The binder covers a largely helical surface, with a neighbouring loop, on a RelE/ParE family toxin from a type II toxin-antitoxin system of Nitrososphaerota. Nonpolar side chains lie beside positively charged ones here, so a partner must accommodate both. The binder is a nanobody (VHH) of 112 residues, numbered sequentially along its chain rather than by an antibody scheme. All structures and binding outcomes described here come from computation, and none has been measured.

Target sequence: MSRNPKKWDFTKPEDFRSQVLKLLPSLRPKLTEVMTALSESENPIASHKKKITPHGEFYTERLNDDYRLSFNVDFKNRRIIIIRVGAHKSVYGKK

Starting nanobody: EVQLVESGGGLVQAGGSLRLSCVASGITSELELAAWYRQPPGNERDWVATIDGGSTEYADSVKGRFTVSRDNAKNTLYLQMNSLEPEDTATYYCWDGDLLIWGQGTLVTVSS

In the starting model, the target's Arg17 meets all the binder's CDR loops: Glu32 and Leu33 of CDR1 lie against it, while Asp52 of CDR2 and Asp98 of CDR3 form salt bridges with it. Also in CDR3, Trp95 reaches the target's Arg28 and Thr32, and Leu100 rests on the target's Phe16 and Met35. The framework residues Tyr37, Trp47 and Trp102 cover the region around the target's Pro25 and Pro29. Each trial alters the best design so far and is judged against it.

The first trial puts arginine in place of Trp95 and glutamate in place of Asp98, both in CDR3. Predicted binding drops sharply, and no reliable pose emerges. Trp95 had lain against the target's Arg28 and hydrogen-bonded to its Thr32, while Asp98 had a salt bridge to the target's Arg17 and a backbone hydrogen bond with its Lys12. Exchanging a broad ring for a positive charge beside Arg28 is a plausible cause, although the longer acid may contribute. The starting design is retained.

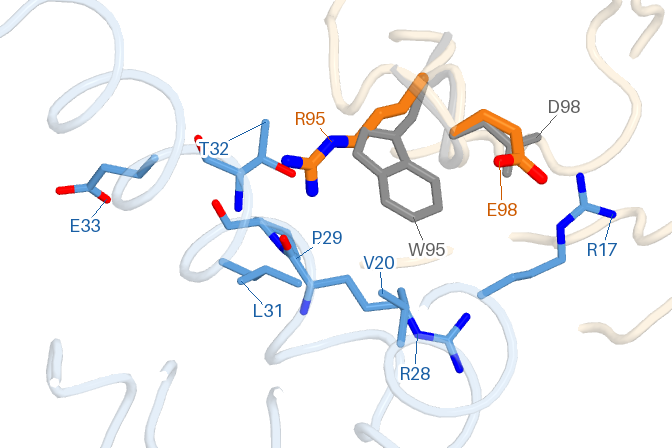
Arg95 and Glu98 are overlaid on the earlier pose near the target's Arg17, Arg28 and Thr32, with old side chains gray, new ones orange and target residues blue. These views use one predicted model apiece and draw its polar contacts as dashes; the text counts only contacts that most of the models share.

Valine in place of Leu100, in CDR3, yields a binder predicted to grip the target more firmly. Valine keeps leucine's contacts with the target's Phe16 and Met35 and adds Leu31 and Thr32. Elsewhere, the binder's Glu32 gains a salt bridge to the target's Arg17, Tyr37 settles against the target's Pro25, and Asp52 reaches the target's Leu21. A shorter side chain that touches more suggests that the whole binder now seats more snugly. Val100 is carried forward.

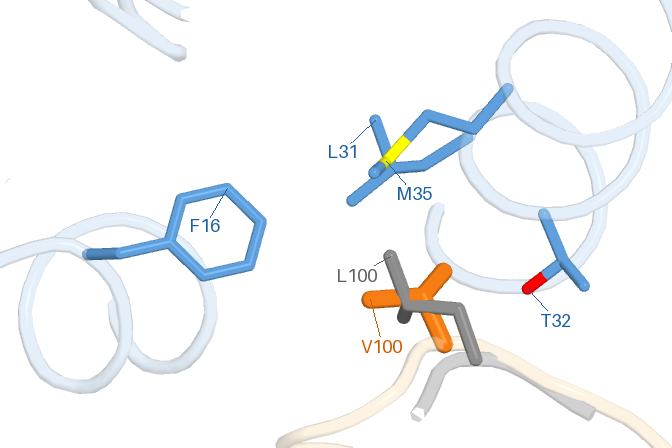
Valine replaces the binder's Leu100 beside the target's Phe16, Leu31, Thr32 and Met35.

Methionine in place of Leu33, in CDR1, is a predicted loss for binding. It touches the target's Arg17 and Leu21, as leucine does, and extends to Val20 as well. The contacts alone do not explain the loss, though holding methionine's flexible chain still may cost more than the extra reach returns. Leu33 stays.

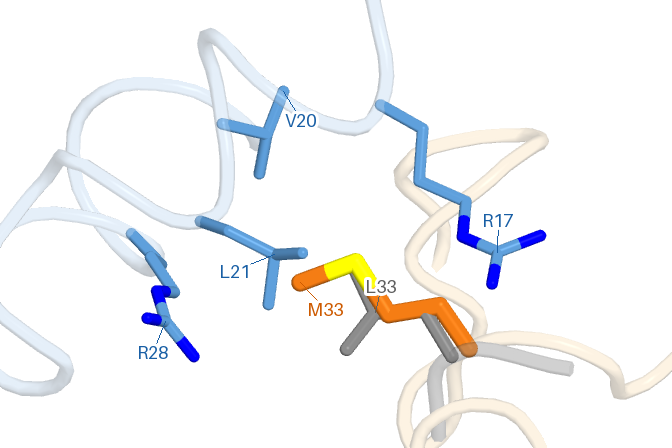
Methionine replaces the binder's Leu33 near the target's Arg17, Val20 and Leu21.

When valine in place of Gly53 is modelled in CDR2, the complex is about as stable as before. Glycine only grazes the target's Arg17, valine finds no consistent partner, and the binder's Asp52 loses touch with the target's Leu21. The position seems to have room for a side chain without offering valine anything to hold. The substitution is not kept.

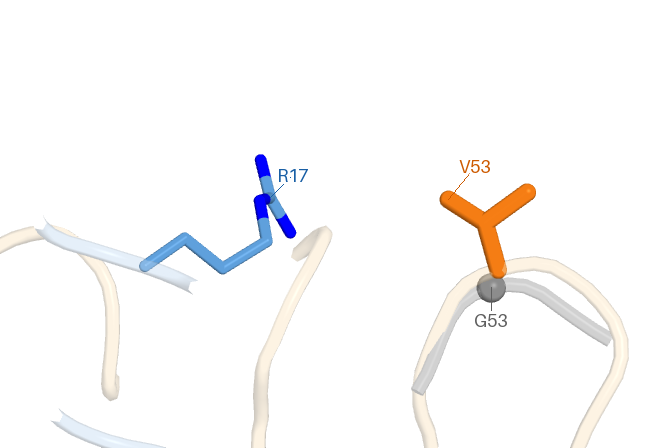
Valine replaces the binder's Gly53, shown with the target's Arg17.

Given valine in place of Leu33 in CDR1 and serine in place of Thr50 in CDR2, predicted binding falls steeply. No dependable pose remains to inspect. Leu33 had rested on the target's Arg17 and Leu21, whereas Thr50 had merely brushed its Arg28. Shortening residue 33 is therefore the likelier cause, but the pair does not separate the effects, and both are dropped.

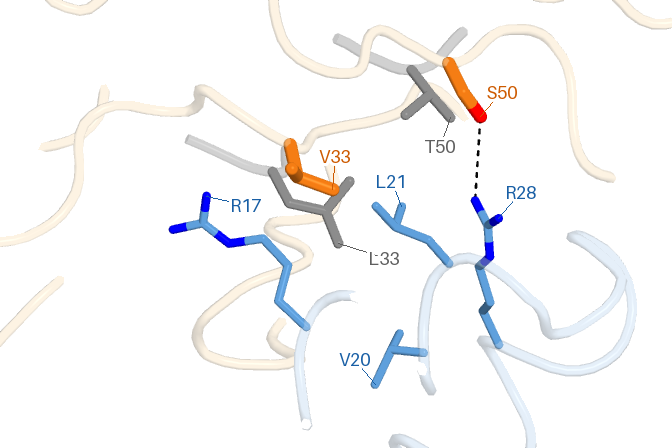
Val33 and Ser50 of the binder appear with the target's Arg17, Val20, Leu21 and Arg28.

Isoleucine in place of Leu33, on its own, yields a binder expected to hold the target far less firmly, with no trustworthy pose. The two residues have the same atoms, but isoleucine, like valine, branches right beside the backbone. That shape may disturb CDR1 or fit poorly against the target's Arg17 and Leu21. Being nonpolar is evidently not enough here, and leucine remains.

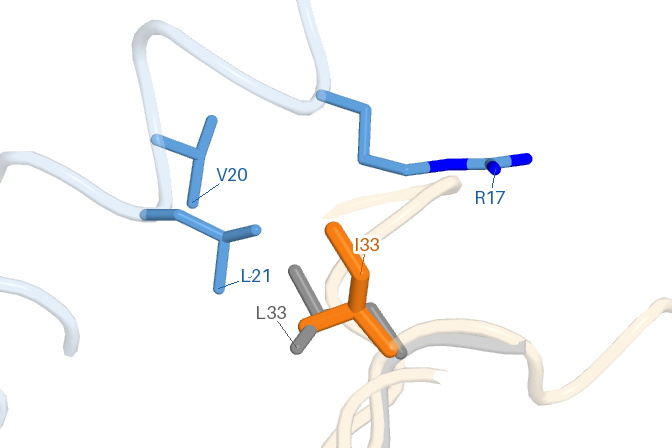
Isoleucine replaces the binder's Leu33 beside the target's Arg17, Val20 and Leu21.

Tryptophan in place of Glu32 in CDR1, together with histidine in place of Asp98 in CDR3, is a computed loss for binding. Glu32 had both lain along the target's Arg17 and paired with its charge, and tryptophan hardly reaches it. His98 preserves the backbone hydrogen bond with the target's Lys12. The lost salt bridge is the visible difference, although removing either acid could matter on so positive a surface. Neither substitution is kept.

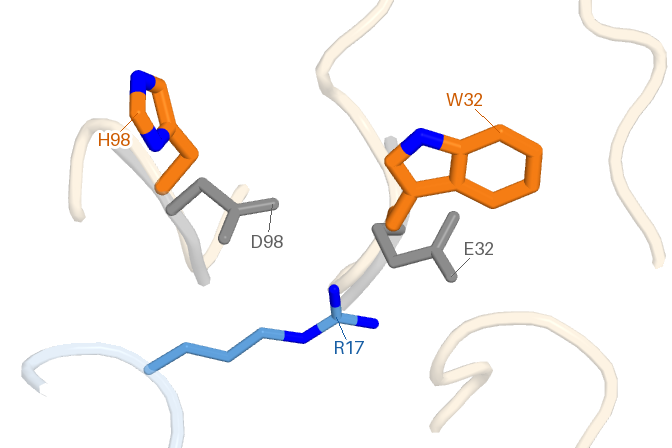
Trp32 and His98 of the binder are shown with the target's Arg17.

When aspartate in place of Glu32 in CDR1 and leucine in place of Asp52 in CDR2 are modelled, the complex is stabilized. The shorter Asp32 no longer lies along the target's Arg17 but keeps the salt bridge. Leu52 gives up aspartate's salt bridge to Arg17 and its contact with the target's Leu21, and instead leans on the arginine. Arginine has a hydrocarbon stem as well as a charged tip, so it may be better served by an acid and a nonpolar neighbour than by crowded acids. Both substitutions go forward, with the credit undivided.

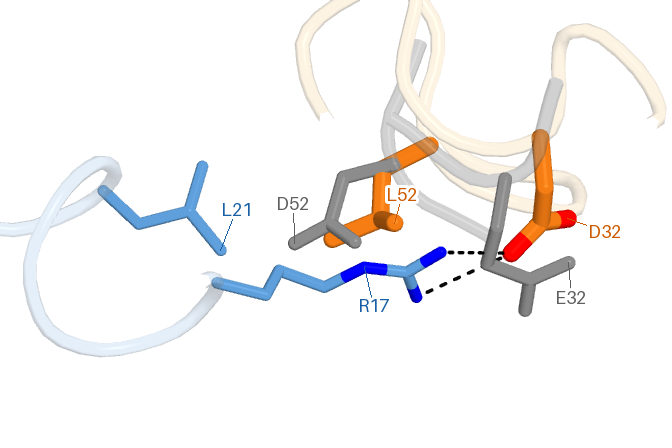
Asp32 and Leu52 of the binder appear near the target's Arg17 and Leu21.

With phenylalanine in place of Leu33 in CDR1 and tyrosine in place of Leu99 in CDR3, predicted binding drops greatly. The binder adopts a different pose, in which residue 33 leaves the target's Arg17 and Leu21 for Val20. Tyr99 makes a backbone hydrogen bond with the target's Lys6, where leucine had only skimmed Lys12. These contacts belong to a rearranged complex and say little about how either ring would suit the earlier one. The pair is set aside.

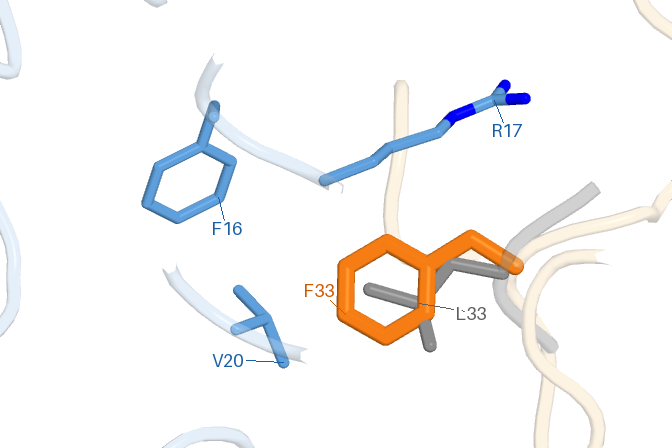
Phenylalanine replaces the binder's Leu33 near the target's Phe16, Arg17 and Val20, with the old binder overlaid on the new pose.

Phenylalanine in place of Leu33, now with arginine in place of Gly53 in CDR2, yields a binder predicted to grip more firmly. The ring spans the target's Arg17, Val20 and Leu21, and the binder's Leu52 also gains contact with Leu21. Arg53 brings a positive charge close to the target's Arg17, which would ordinarily be unfavourable. Fuller nonpolar packing may outweigh that repulsion, but neither substitution is isolated. Comparison with the preceding trial suggests that Tyr99 was the difficulty there, or that Phe33 needs Arg53. Both Phe33 and Arg53 join the best design so far.

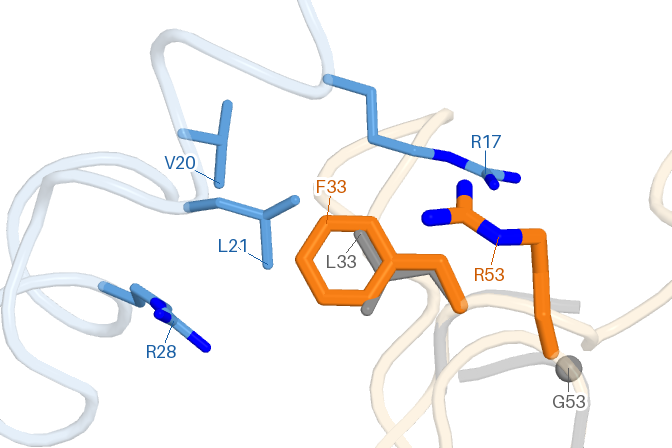
Phe33 and Arg53 of the binder are shown with the target's Arg17, Val20, Leu21 and Arg28.

Tyrosine in place of Phe33 and tryptophan in place of Arg53 together are a large predicted loss for binding. The binder cannot be placed with confidence, even though the like charge beside the target's Arg17 is gone. Tyrosine's hydroxyl may lack a partner near the target's Val20 and Leu21, or tryptophan may be too bulky for CDR2. Both are discarded.

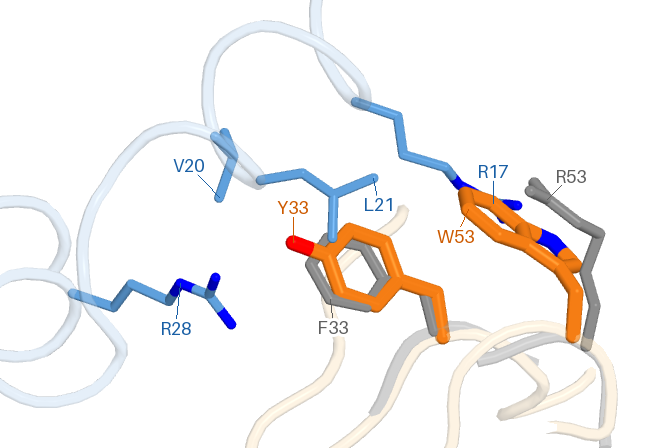
Tyr33 and Trp53 are overlaid on the earlier pose near the target's Arg17, Val20, Leu21 and Arg28.

When valine in place of Leu99 and phenylalanine in place of Ile101 are modelled, the complex is destabilized. Before and after, these CDR3 positions make only glancing contact, residue 99 with the target's Lys12 and residue 101 with its Thr32. The contacts offer no explanation, though an effect on the loop's shape is possible. Leu99 and Ile101 stay.

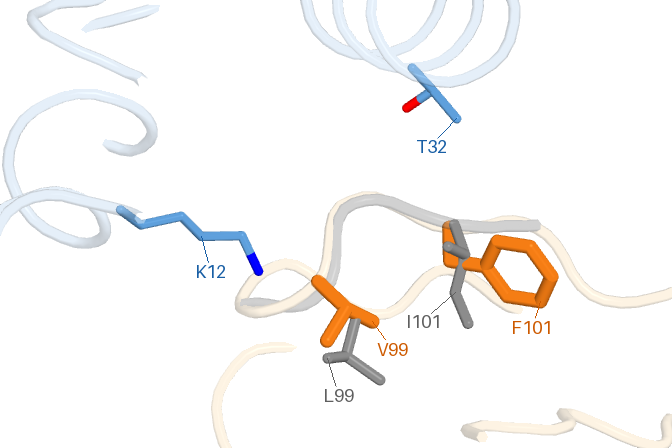
Val99 and Phe101 of the binder appear with the target's Lys12 and Thr32.

Given aspartate in place of Phe33 in CDR1 and alanine in place of Leu52 in CDR2, computed binding declines severely, and no convincing pose is found. Both original residues had pressed on the target's Arg17 and Leu21, with Phe33 also covering Val20. A small acid and a methyl group probably leave that patch poorly covered, whatever attraction the acid has for arginine. The variant is not pursued.

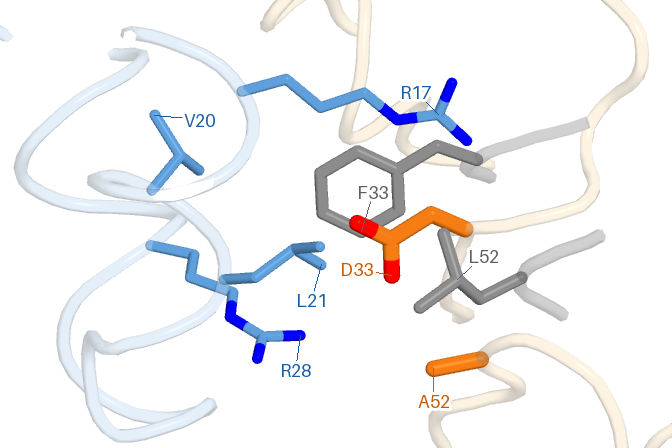
Asp33 and Ala52 of the binder are shown with the target's Arg17, Val20, Leu21 and Arg28.

Tryptophan in place of Asp32 in CDR1, with isoleucine in place of Trp95 in CDR3, yields a binder expected to grip less firmly. The pose changes, and Trp32 lies across the target's Phe16, Arg17 and Val20 without the former salt bridge. Ile95 touches the target's Thr32, but its side chain cannot hydrogen-bond, and the contact with the target's Arg28 is gone. The new packing apparently fails to repay these losses, so Asp32 and Trp95 remain.

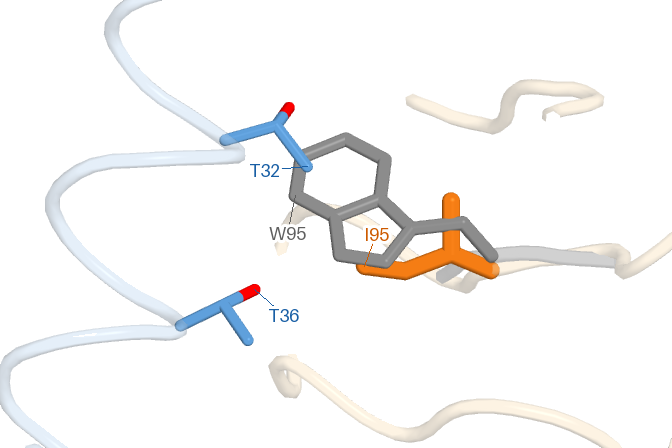
Isoleucine replaces the binder's Trp95 near the target's Thr32 and Thr36, with the old binder overlaid on the new pose.

Isoleucine in place of Leu52 in CDR2, combined with asparagine in place of Val100 in CDR3, is a heavy predicted loss for binding. No credible pose results. Val100 had nestled among the target's Phe16, Leu31, Thr32 and Met35, a mostly nonpolar setting where an amide would probably lack hydrogen-bond partners. Isoleucine may also fit less well than leucine against the target's Arg17 and Leu21. Neither is adopted.

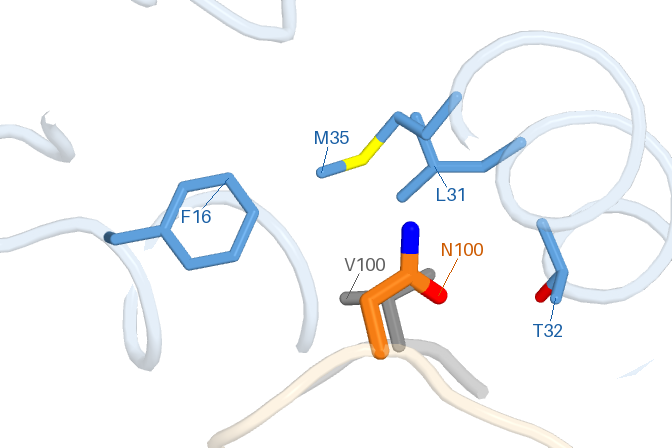
Asparagine replaces the binder's Val100, overlaid on the earlier pose beside the target's Phe16, Leu31, Thr32 and Met35.

When tyrosine in place of Leu52 in CDR2 and glutamate in place of Leu99 in CDR3 are modelled, the stability of the complex is essentially unaffected. Tyr52 retains leucine's contacts with the target's Arg17 and Leu21, and Glu99 turns a faint contact with the target's Lys12 into a salt bridge. An exposed ion pair often adds little because water competes for both charges, though the two substitutions could also offset each other. The best design so far is unchanged.

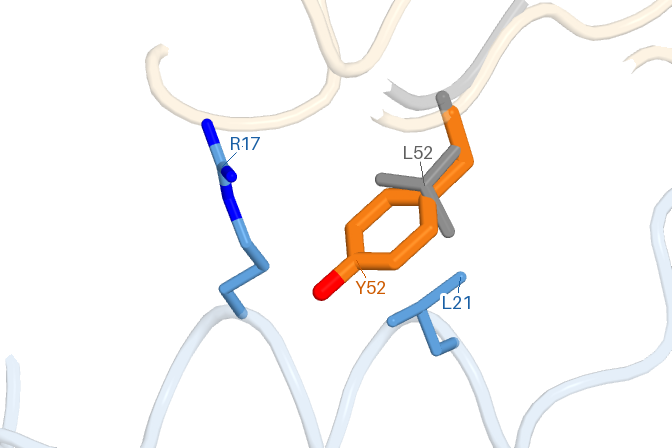
Tyrosine replaces the binder's Leu52 beside the target's Arg17 and Leu21.

With isoleucine in place of Gly97, in CDR3, predicted binding drops. Glycine lightly touches the target's Phe16 and Val20, and isoleucine sits firmly against Val20. However, the binder's Asp32 loses its salt bridge to the target's Arg17, and Phe33 loses the target's Val20 and Leu21. The added bulk seems to displace CDR1, gaining a local contact at the expense of better ones. Gly97 stays.

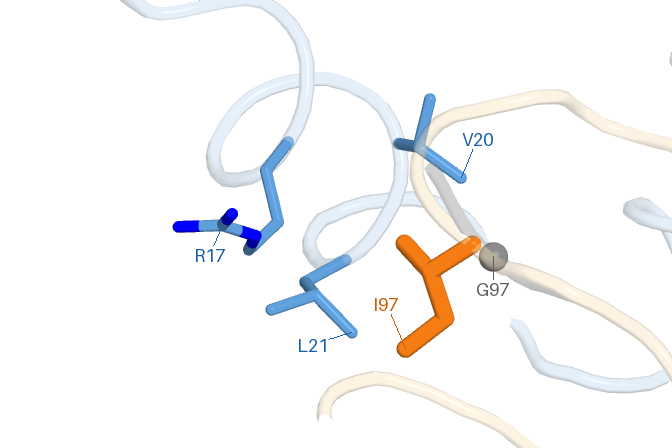
Isoleucine replaces the binder's Gly97 near the target's Arg17, Val20 and Leu21.

The best design overall carries Asp32, Phe33, Leu52, Arg53 and Val100. Its interface is modelled with confidence, and it is predicted to bind far better than the starting nanobody.

Final nanobody: EVQLVESGGGLVQAGGSLRLSCVASGITSELDFAAWYRQPPGNERDWVATILRGSTEYADSVKGRFTVSRDNAKNTLYLQMNSLEPEDTATYYCWDGDLVIWGQGTLVTVSS

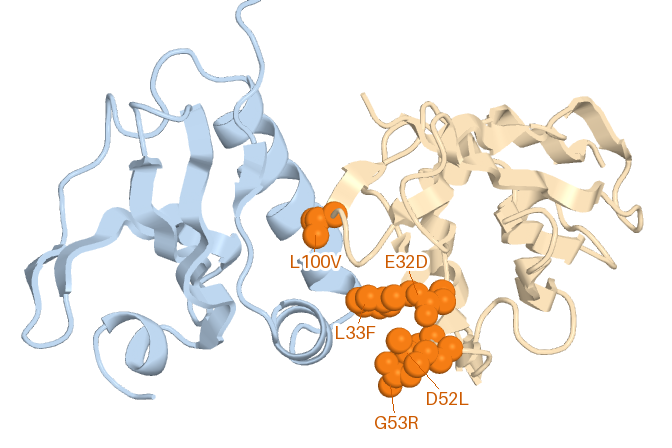
The whole final complex shows the target in pale blue, the binder in pale orange and the side chains that differ from the start as orange spheres.

Against this target, the predictions favor a binder that meets both the charge and the stem of Arg17. Acids at binder positions 32 and 98 pair with the charge, while phenylalanine at 33 and leucine at 52 cover the stem and the nonpolar patch beside it, around the target's Val20 and Leu21. Tyrosine at 52 appears tolerable, at least alongside Glu99. Arg53 accompanies an improvement, but its own value is unresolved.

The predictions also favor a compact, nonpolar valine at binder position 100, against the target's Phe16, Leu31 and Met35, and tryptophan at 95, reaching the target's Arg28 and Thr32. The framework aromatics Tyr37, Trp47 and Trp102 cover the target's prolines, although no trial tests them. Single substitutions argue against isoleucine or methionine at binder position 33 and against bulk at 97. Paired substitutions argue, less conclusively, against small or polar residues at 33, tryptophan at 32, replacing Trp95 and a polar residue at 100. Throughout, the favored side chains are those that fit while leaving their neighbours' contacts intact, since an added contact alone does not ensure stronger predicted binding.